Researcher: An exposed tryptophan, surrounded by acidic residues, marks this site on the CDI immunity protein domain-containing protein from Paracoccus alcaliphilus.

The target sequence is MNHQRISLPDHLHPVETYFNWISSDDLLRALENFSSGRGFNIEDNTCSFPSDIAEDEGISEDTVDYIEFWSYSGNEEVRVGFDSFEDIIMQISHIEIEKTPENAKLIGDLVKKITSHLKRNA

The starting minibinder, of 88 residues, is MEVVELFLRGEGIDLSEGELEYRRSEDNRSRYLFEHDDFEVRIRLDDDPRYNIVLAQIVVNSAEGLVRYFLPYDAGTGELLMAYVRRR

In silico complex, binder last:
Amino acid sequence: MNHQRISLPDHLHPVETYFNWISSDDLLRALENFSSGRGFNIEDNTCSFPSDIAEDEGISEDTVDYIEFWSYSGNEEVRVGFDSFEDIIMQISHIEIEKTPENAKLIGDLVKKITSHLKRNA
Amino acid sequence: MEVVELFLRGEGIDLSEGELEYRRSEDNRSRYLFEHDDFEVRIRLDDDPRYNIVLAQIVVNSAEGLVRYFLPYDAGTGELLMAYVRRR
């Protein structure tokens, strides 16, 4: 089901697909993982954080300054810088809070943790 | 893991020719390393019990470059559902 959370430029299509098609429950799980510096995969759509990418490729985490989204069914990938990822998360959180106001505090707290984590690695 | 080994054999990579080292396990994630003189293989298995699917991500690093595979397969039957490849 398309939850219509965000509209992004064409080159960010894997990111748009990821956030528009995951359920509200899975979005909370994704935000929780992001707040701990880990990606979250749902079916054939992936989001990988620097720690995931470093381990997967056998490189130093310090050399990874992006978050990677894959849409395997579309065979598309994109690397998103931390500032762009934060902007997207802020937009997603705003929309999700409007849809599920009972989760506003939880979402807000998770977004603060995500932002803090990304600043430490920037 | 048998699904990954069979797939890689079809790609010309025989993991039985050396030792597949288990690196670590988290609740739903397992990692393996295979080192050979000419290449390495890094395998990540993400297990999602809600869907009975394993998401296998494989990175092969050699002198020819890095190749990544994504192989979702049925955890119960071992049926490979899709196979995606990316060369960098």
């Amino acid at each position: 089901m398309n939850h219509q959370r965000i509209s992004l430029p064409d080159h960010l299509h894997p990111v748009e697909t990821y956030f528009n098609w995951i359920s509200s429950d899975d979005l909370l799980r994704a935000l929780e993982n992001f707040s701990s510096g880990r990606g979250f995969n749902i079916e054939d759509n992936t989001c990988s954080f620097p720690s995931d990418i470093a381990e997967d490729e056998g490189i130093s985490e310090d050399t990874v300054d992006y978050i990677e989204f894959w849409s395997y069914s579309g065979n598309e990938e994109v690397r998103v810088g931390f500032d762009s990822f934060e902007d997207i998360i802020m937009q997603i959180s705003h929309i999700e809070i409007e849809k599920t106001p009972e989760n506003a505090k939880l979402i807000g707290d998770l977004v603060k943790k995500i932002t803090s984590h990304l600043k430490r690695n920037a | 893991m048998e699904v990954v080994e069979l797939f890689l054999r079809g790609e010309g990579i025989d993991l039985s020719e050396g030792e597949l080292e288990y690196r670590r396990s988290e609740d739903n994630r397992s990692r393996y390393l295979f080192e050979h003189d000419d290449f390495e293989v890094r395998i990540r298995l993400d297990d999602d019990p809600r869907y009975n699917i394993v998401l296998a991500q494989i990175v092969v690093n050699s002198a020819e470059g890095l190749v990544r595979y994504f192989l979702p397969y049925d955890a119960g039957t071992g049926e490979l559902l899709m196979a995606y490849v990316r060369r960098r």

How are its mutants judged?

Modeller: Every structure and outcome here is computed, and no ranking reflects a measured affinity.

Researcher: The binder's loop residue Tyr51 only grazes target Asp26, Ile42 and Glu43. What does Y51H do?

Modeller: Predicted binding is unchanged, so the starting design remains the incumbent. Histidine hydrogen-bonds to target Glu43 and lies against it, with no evident net benefit.

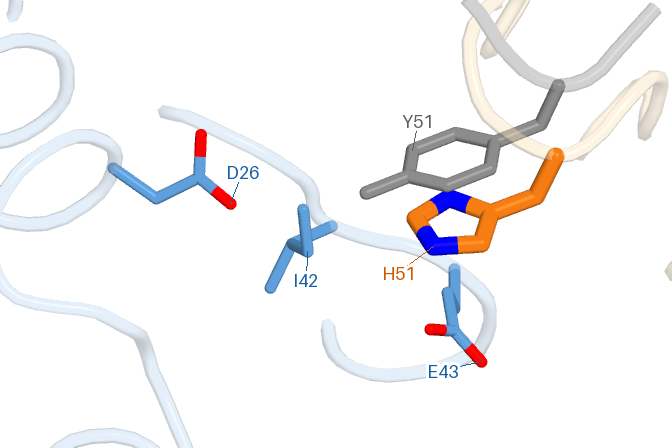
Y51H beside target Asp26, Ile42 and Glu43, with the old side chain gray, the new one orange and target residues blue. The close-ups each come from a single predicted structure, whose polar contacts are dashed; the text goes by what most predictions agree on, which may be fewer bonds.

Researcher: R68T replaces a fifth-strand arginine that forms salt bridges with target Glu57 and Glu68. How does it fare?

Modeller: It is predicted to be tolerated, but is not kept. Threonine makes no lasting contact. Binder Arg86 picks up target Glu68, which may compensate.

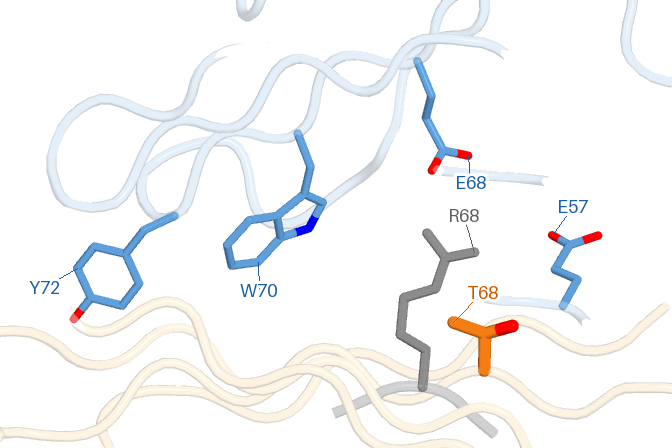
R68T with target Glu57, Glu68, Trp70 and Tyr72.

Researcher: And Y84N? This loop tyrosine rests on target Tyr72 and hydrogen-bonds to its backbone.

Modeller: The mutant ranks higher and becomes the incumbent. Asparagine hydrogen-bonds to target Asn75 instead, suggesting that a compact polar group fits this edge better.

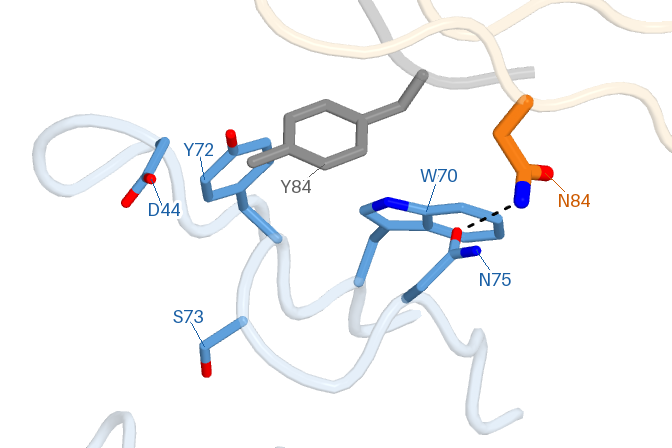
Y84N with target Trp70, Tyr72 and Asn75.

Researcher: What about R42F with R88Y? Binder Arg42, on the third strand, lies against target Asp56, Glu57 and Gly58. The binder's terminal Arg88 pairs with target Glu57, Glu68 and Glu77, near target Arg79.

Modeller: Predicted binding is greatly reduced, and the binder has no reliable placement. Removing two positive charges facing acidic residues is a plausible cause, though their shares cannot be separated.

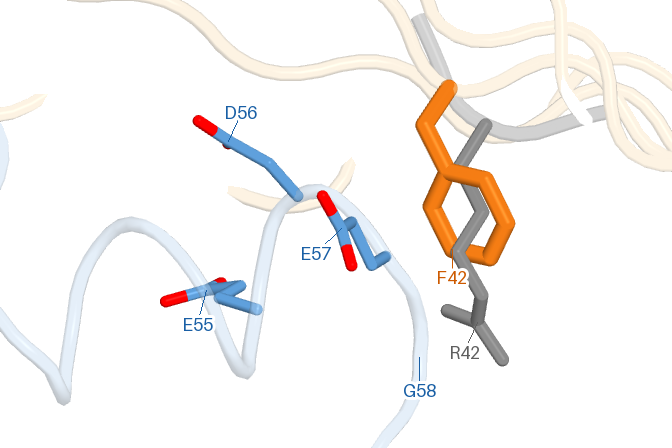
R42F with target Glu55, Asp56, Glu57 and Gly58.

Researcher: Binder Phe70, on the fifth strand, sits against target Thr46 and Trp70. What comes of F70Y?

Modeller: It ranks about level, and the incumbent stays. Tyrosine keeps target Trp70 and hydrogen-bonds to target Glu77, perhaps offset by lost packing at binder Arg44 and Leu55.

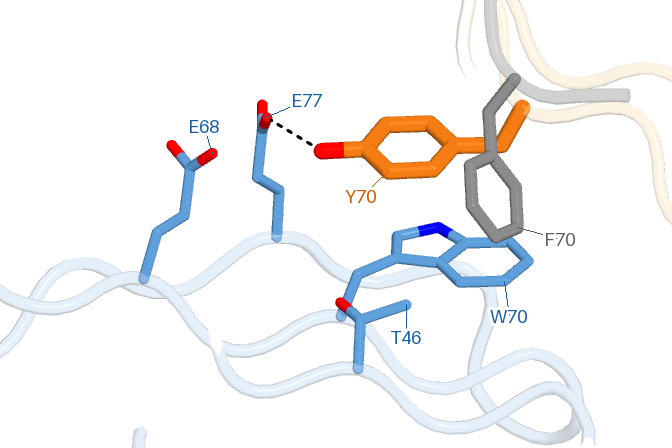
F70Y with target Thr46, Trp70 and Glu77.

Researcher: Along that strand, binder Pro72 meets target Tyr72. How about P72L?

Modeller: It is predicted to impair binding. Leucine loses that contact and merely brushes target Asp44. Proline's compact ring probably fits the aromatic surface better.

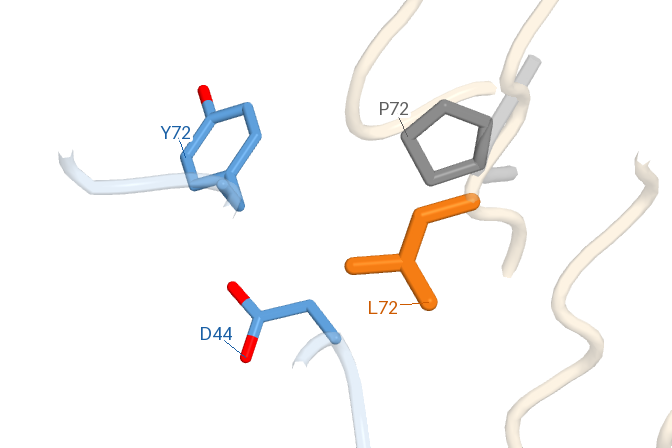
P72L with target Asp44 and Tyr72.

Researcher: Take R50K with L55H. The binder's loop Arg50 pairs with target Asp26 while pressing against the like-charged target Arg29. Its fourth-strand Leu55 contacts target Asn41 and Asp44.

Modeller: Predicted binding is improved, and both edits join the incumbent. Lysine keeps arginine's contacts, while histidine retains target Asn41 and hydrogen-bonds to the backbone of target Glu43. Binder Asp48 also gains a salt bridge to target Arg29. Better polar matching may explain the gain, but neither edit is isolated.

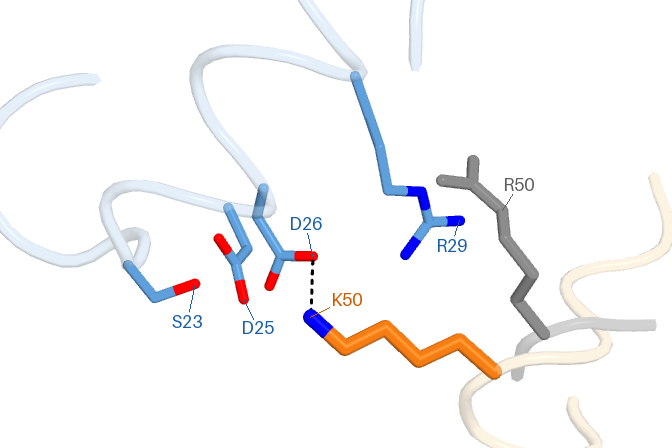
R50K near target Asp26 and Arg29, with the old binder laid onto the new pose.

Researcher: In this background, binder Phe70 touches target Asp44, Thr46 and Trp70. What does F70Y do here?

Modeller: Predicted binding is unchanged, so phenylalanine stays. Tyrosine bonds to the backbone of target Glu43 as binder His55 lets go of it, apparently an even exchange.

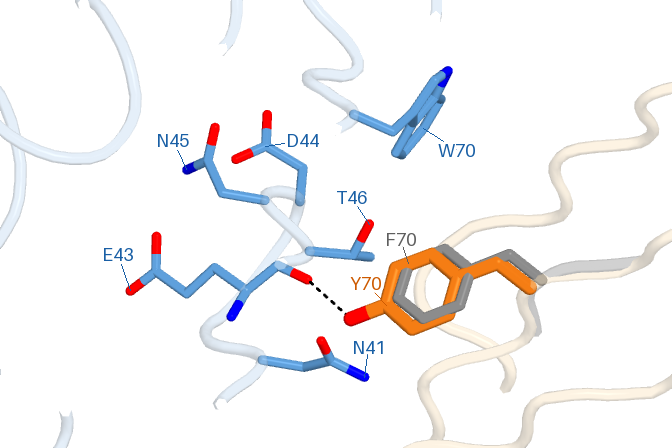
F70Y with target Glu43, Asp44, Thr46 and Trp70.

Researcher: And M82I, at a loop methionine lying against target Asp44 and Tyr72?

Modeller: It is predicted to be tolerated, without displacing the incumbent. Isoleucine keeps only target Tyr72, so methionine's longer reach seems dispensable.

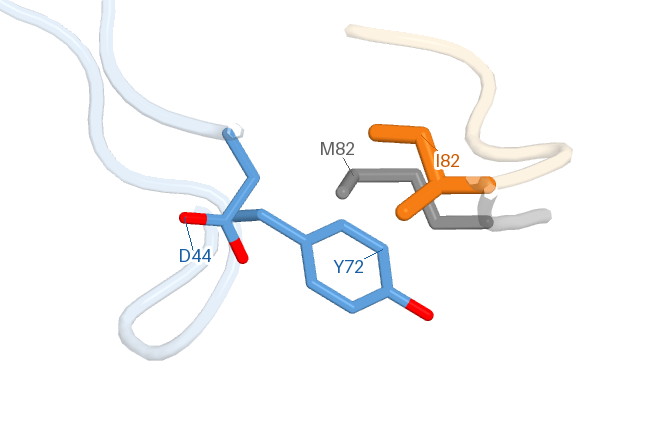
M82I with target Asp44 and Tyr72.

Researcher: Binder Tyr51 now hydrogen-bonds to target Asp26 and nestles against both it and Ile42. What happens with Y51F?

Modeller: The mutant ranks far lower. The ring contacts target Ile42 and Glu43 but has no hydroxyl for Asp26. Since histidine is tolerated in the starting design, this position seems to favor a ring that can hydrogen-bond.

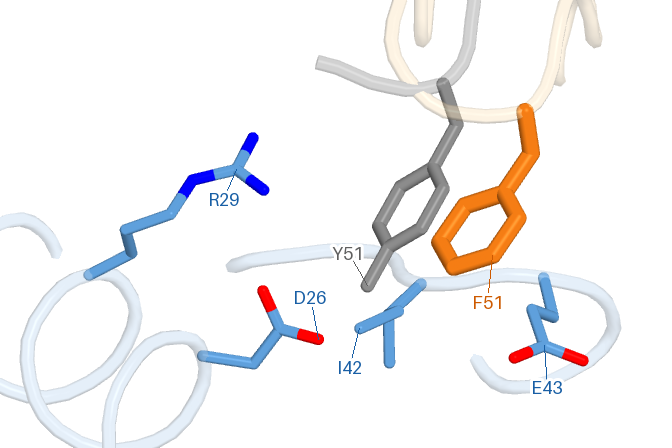
Y51F with target Asp26, Ile42 and Glu43.

Researcher: Suppose Y51F comes with F70Y, changing both the ring beside target Asp26 and the ring against target Trp70?

Modeller: Predicted binding is sharply reduced. Binder Tyr70 bonds to the backbone of target Glu43, but the Asp26 bond is missing again. A hydroxyl elsewhere apparently cannot replace it.

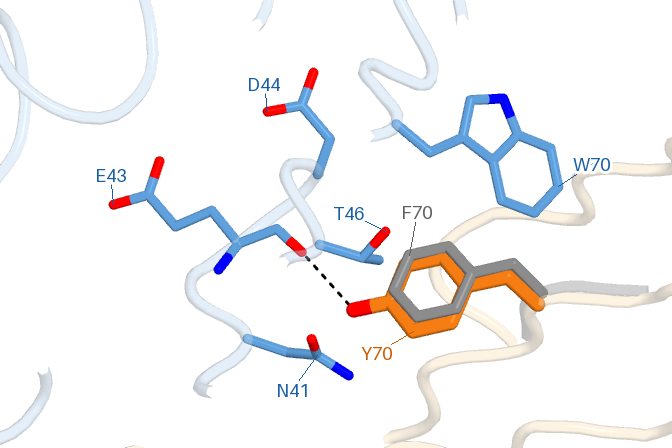
F70Y with target Asn41, Glu43, Thr46 and Trp70.

Researcher: I53L and V59A both sit on the fourth strand. The isoleucine has no stable target contact, and the valine leans on target Asp56. How does the pair rank?

Modeller: It ranks lower. Leucine only skims target Glu43, and alanine scarcely reaches Asp56. Lost valine packing is a likely contributor.

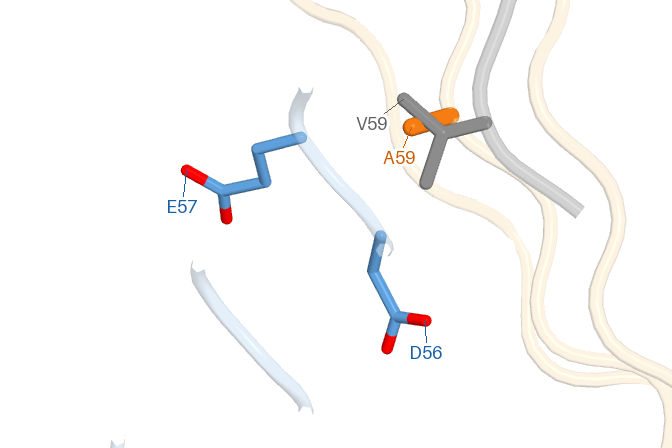
V59A with target Asp56 and Glu57.

Researcher: What if I53L instead accompanies F70Y, at the ring touching target Asp44, Thr46 and Trp70?

Modeller: That pair is predicted to be tolerated, but is not adopted. Leucine makes no steady contact, and tyrosine again takes over the backbone bond to target Glu43. This points toward V59A as the previous mutant's liability.

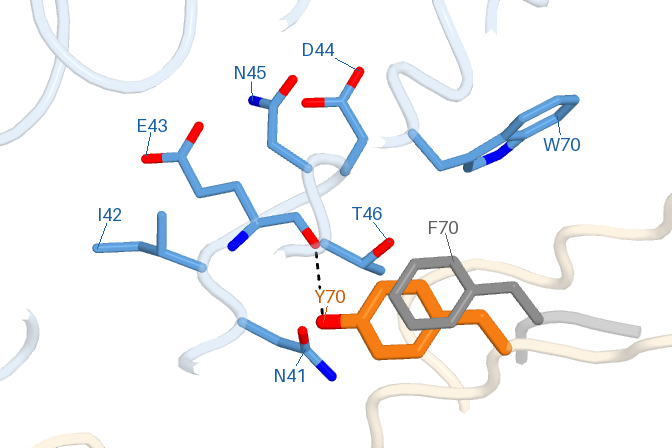
F70Y with target Asn41, Glu43, Asp44, Thr46 and Trp70.

Researcher: Binder Gln57, on the fourth strand, hardly reaches target Asp56. What about Q57I?

Modeller: Predicted binding is unchanged, as is the incumbent. Isoleucine makes only glancing contact with target Asn41, Thr46 and Asp56, so neither side chain seems to contribute much.

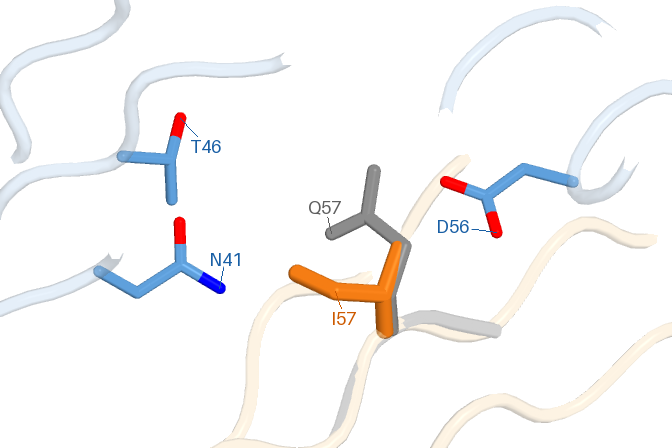
Q57I with target Asn41, Thr46 and Asp56.

Researcher: Consider R42V with N84H. Binder Arg42 spans target Asp56 through Gly58, while binder Asn84 now just brushes target Tyr72.

Modeller: Together they are predicted to be severely damaging. Valine reaches only target Asp56, although histidine hydrogen-bonds to target Trp70 and Asn75. Losing arginine may outweigh those bonds, but this mutant cannot establish that.

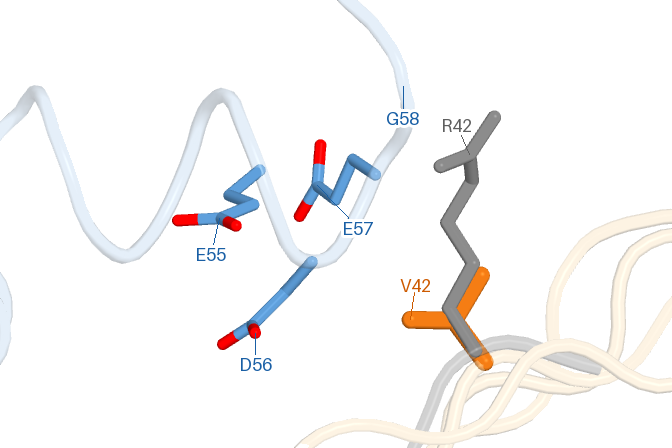
R42V with target Asp56, Glu57 and Gly58.

Researcher: What does D48N do to the third-strand aspartate paired with target Arg29?

Modeller: It is predicted to impair binding greatly. Asparagine bonds to the backbone of target Asn41, and the salt bridge disappears. The side chains are similar in size, so charge probably matters, perhaps also easing repulsion between binder Lys50 and target Arg29.

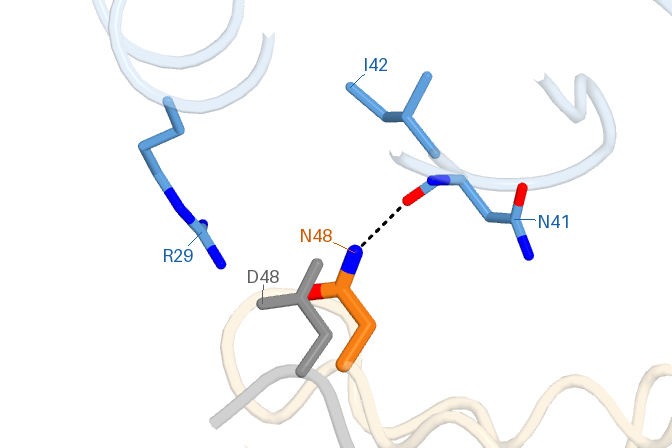
D48N with target Arg29, Asn41 and Ile42.

Researcher: And K50P with V59W? The lysine pairs with target Asp26 beside Arg29, and the valine contacts target Asp56.

Modeller: This mutant ranks much lower. Proline loses the salt bridge, and binder Asp48 loses its own, while tryptophan still meets target Asp56. Disrupted charge pairing is a plausible cause, though tryptophan's bulk may contribute.

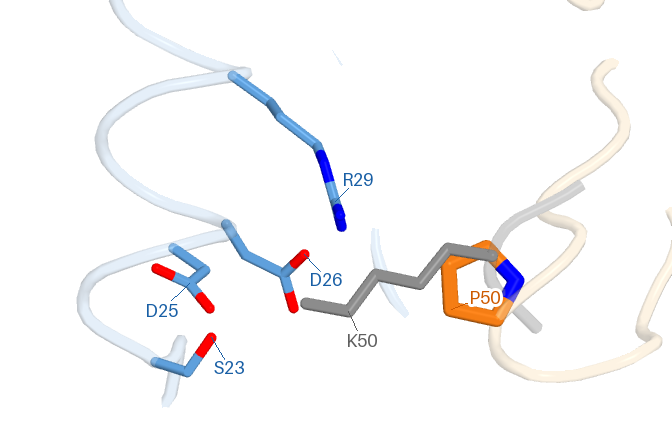
K50P with target Asp26 and Arg29.

Researcher: How does R42E fare alone, replacing the arginine along target Asp56, Glu57 and Gly58?

Modeller: Predicted binding is heavily reduced. Glutamate touches only target Asp56 and brings negative charge to an acidic patch. This isolates the position, and suggests that losing arginine's reach and charge also hurts the phenylalanine and valine mutants.

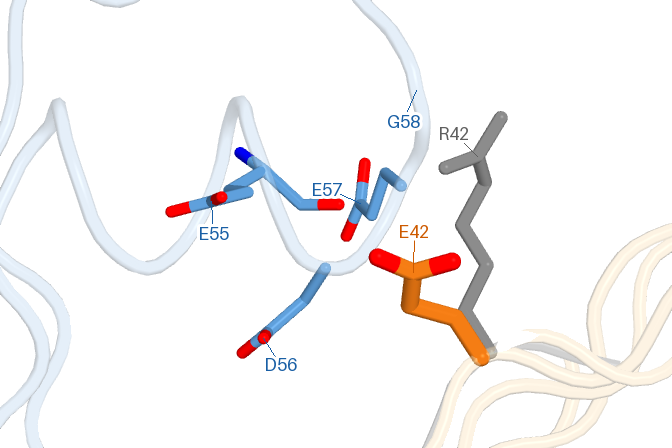
R42E with target Glu55, Asp56, Glu57 and Gly58.

Researcher: What of H55L with G76S? The histidine contacts target Asn41 and bonds to the Glu43 backbone, while the loop glycine has no consistent target partner.

Modeller: The pair ranks far lower. Leucine keeps target Asn41 but cannot make the hydrogen bond. That fits a useful role for histidine, although serine, itself without a steady contact, could alter its loop's shape.

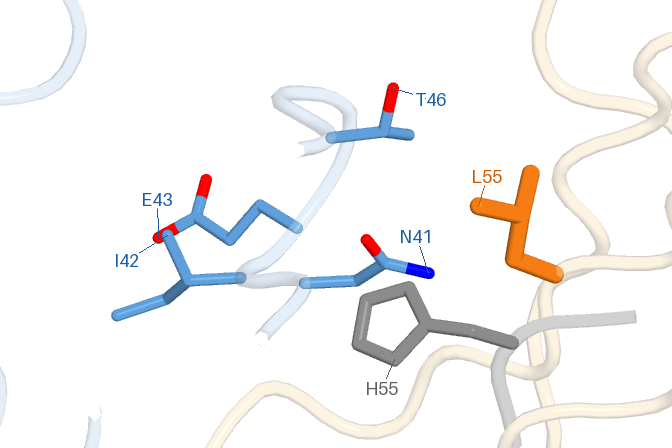
H55L with target Asn41, Ile42, Glu43 and Thr46.

Researcher: Which design is best overall?

Modeller: The incumbent carrying R50K, L55H and Y84N ranks far above the start, with a confidently predicted interface.

Its sequence is MEVVELFLRGEGIDLSEGELEYRRSEDNRSRYLFEHDDFEVRIRLDDDPKYNIVHAQIVVNSAEGLVRYFLPYDAGTGELLMANVRRR

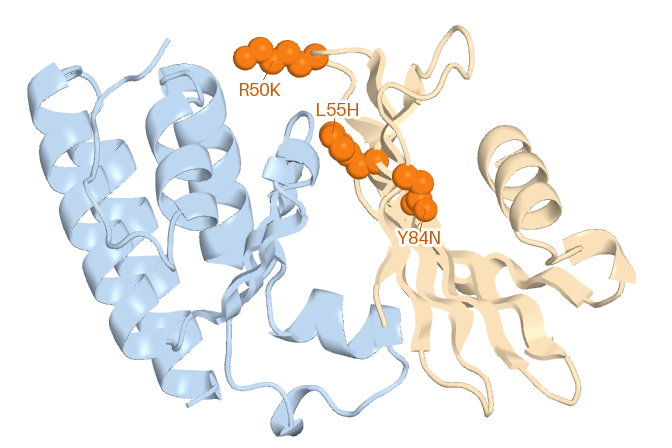
The final complex, with the target pale blue, the binder pale orange and side chains differing from the start as orange spheres.

Researcher: What does this target want from a binder?

Modeller: The predictions favor a long positive side chain at binder position 42, against target Asp56 through Gly58, and a negative one at binder position 48, opposite target Arg29. They also favor binder Tyr51 offering its hydroxyl to target Asp26, proline over leucine at binder position 72, and asparagine over tyrosine at 84. Paired edits give less certain support to binder Lys50, His55 and Val59.

Either phenylalanine or tyrosine serves at binder position 70, beside the target's tryptophan, and binder positions 53, 57, 68 and 82 accept the substitutions tried. The predictions argue against stripping the charges at binder positions 42 and 48 or the hydroxyl at 51, even when new hydrogen bonds appear elsewhere.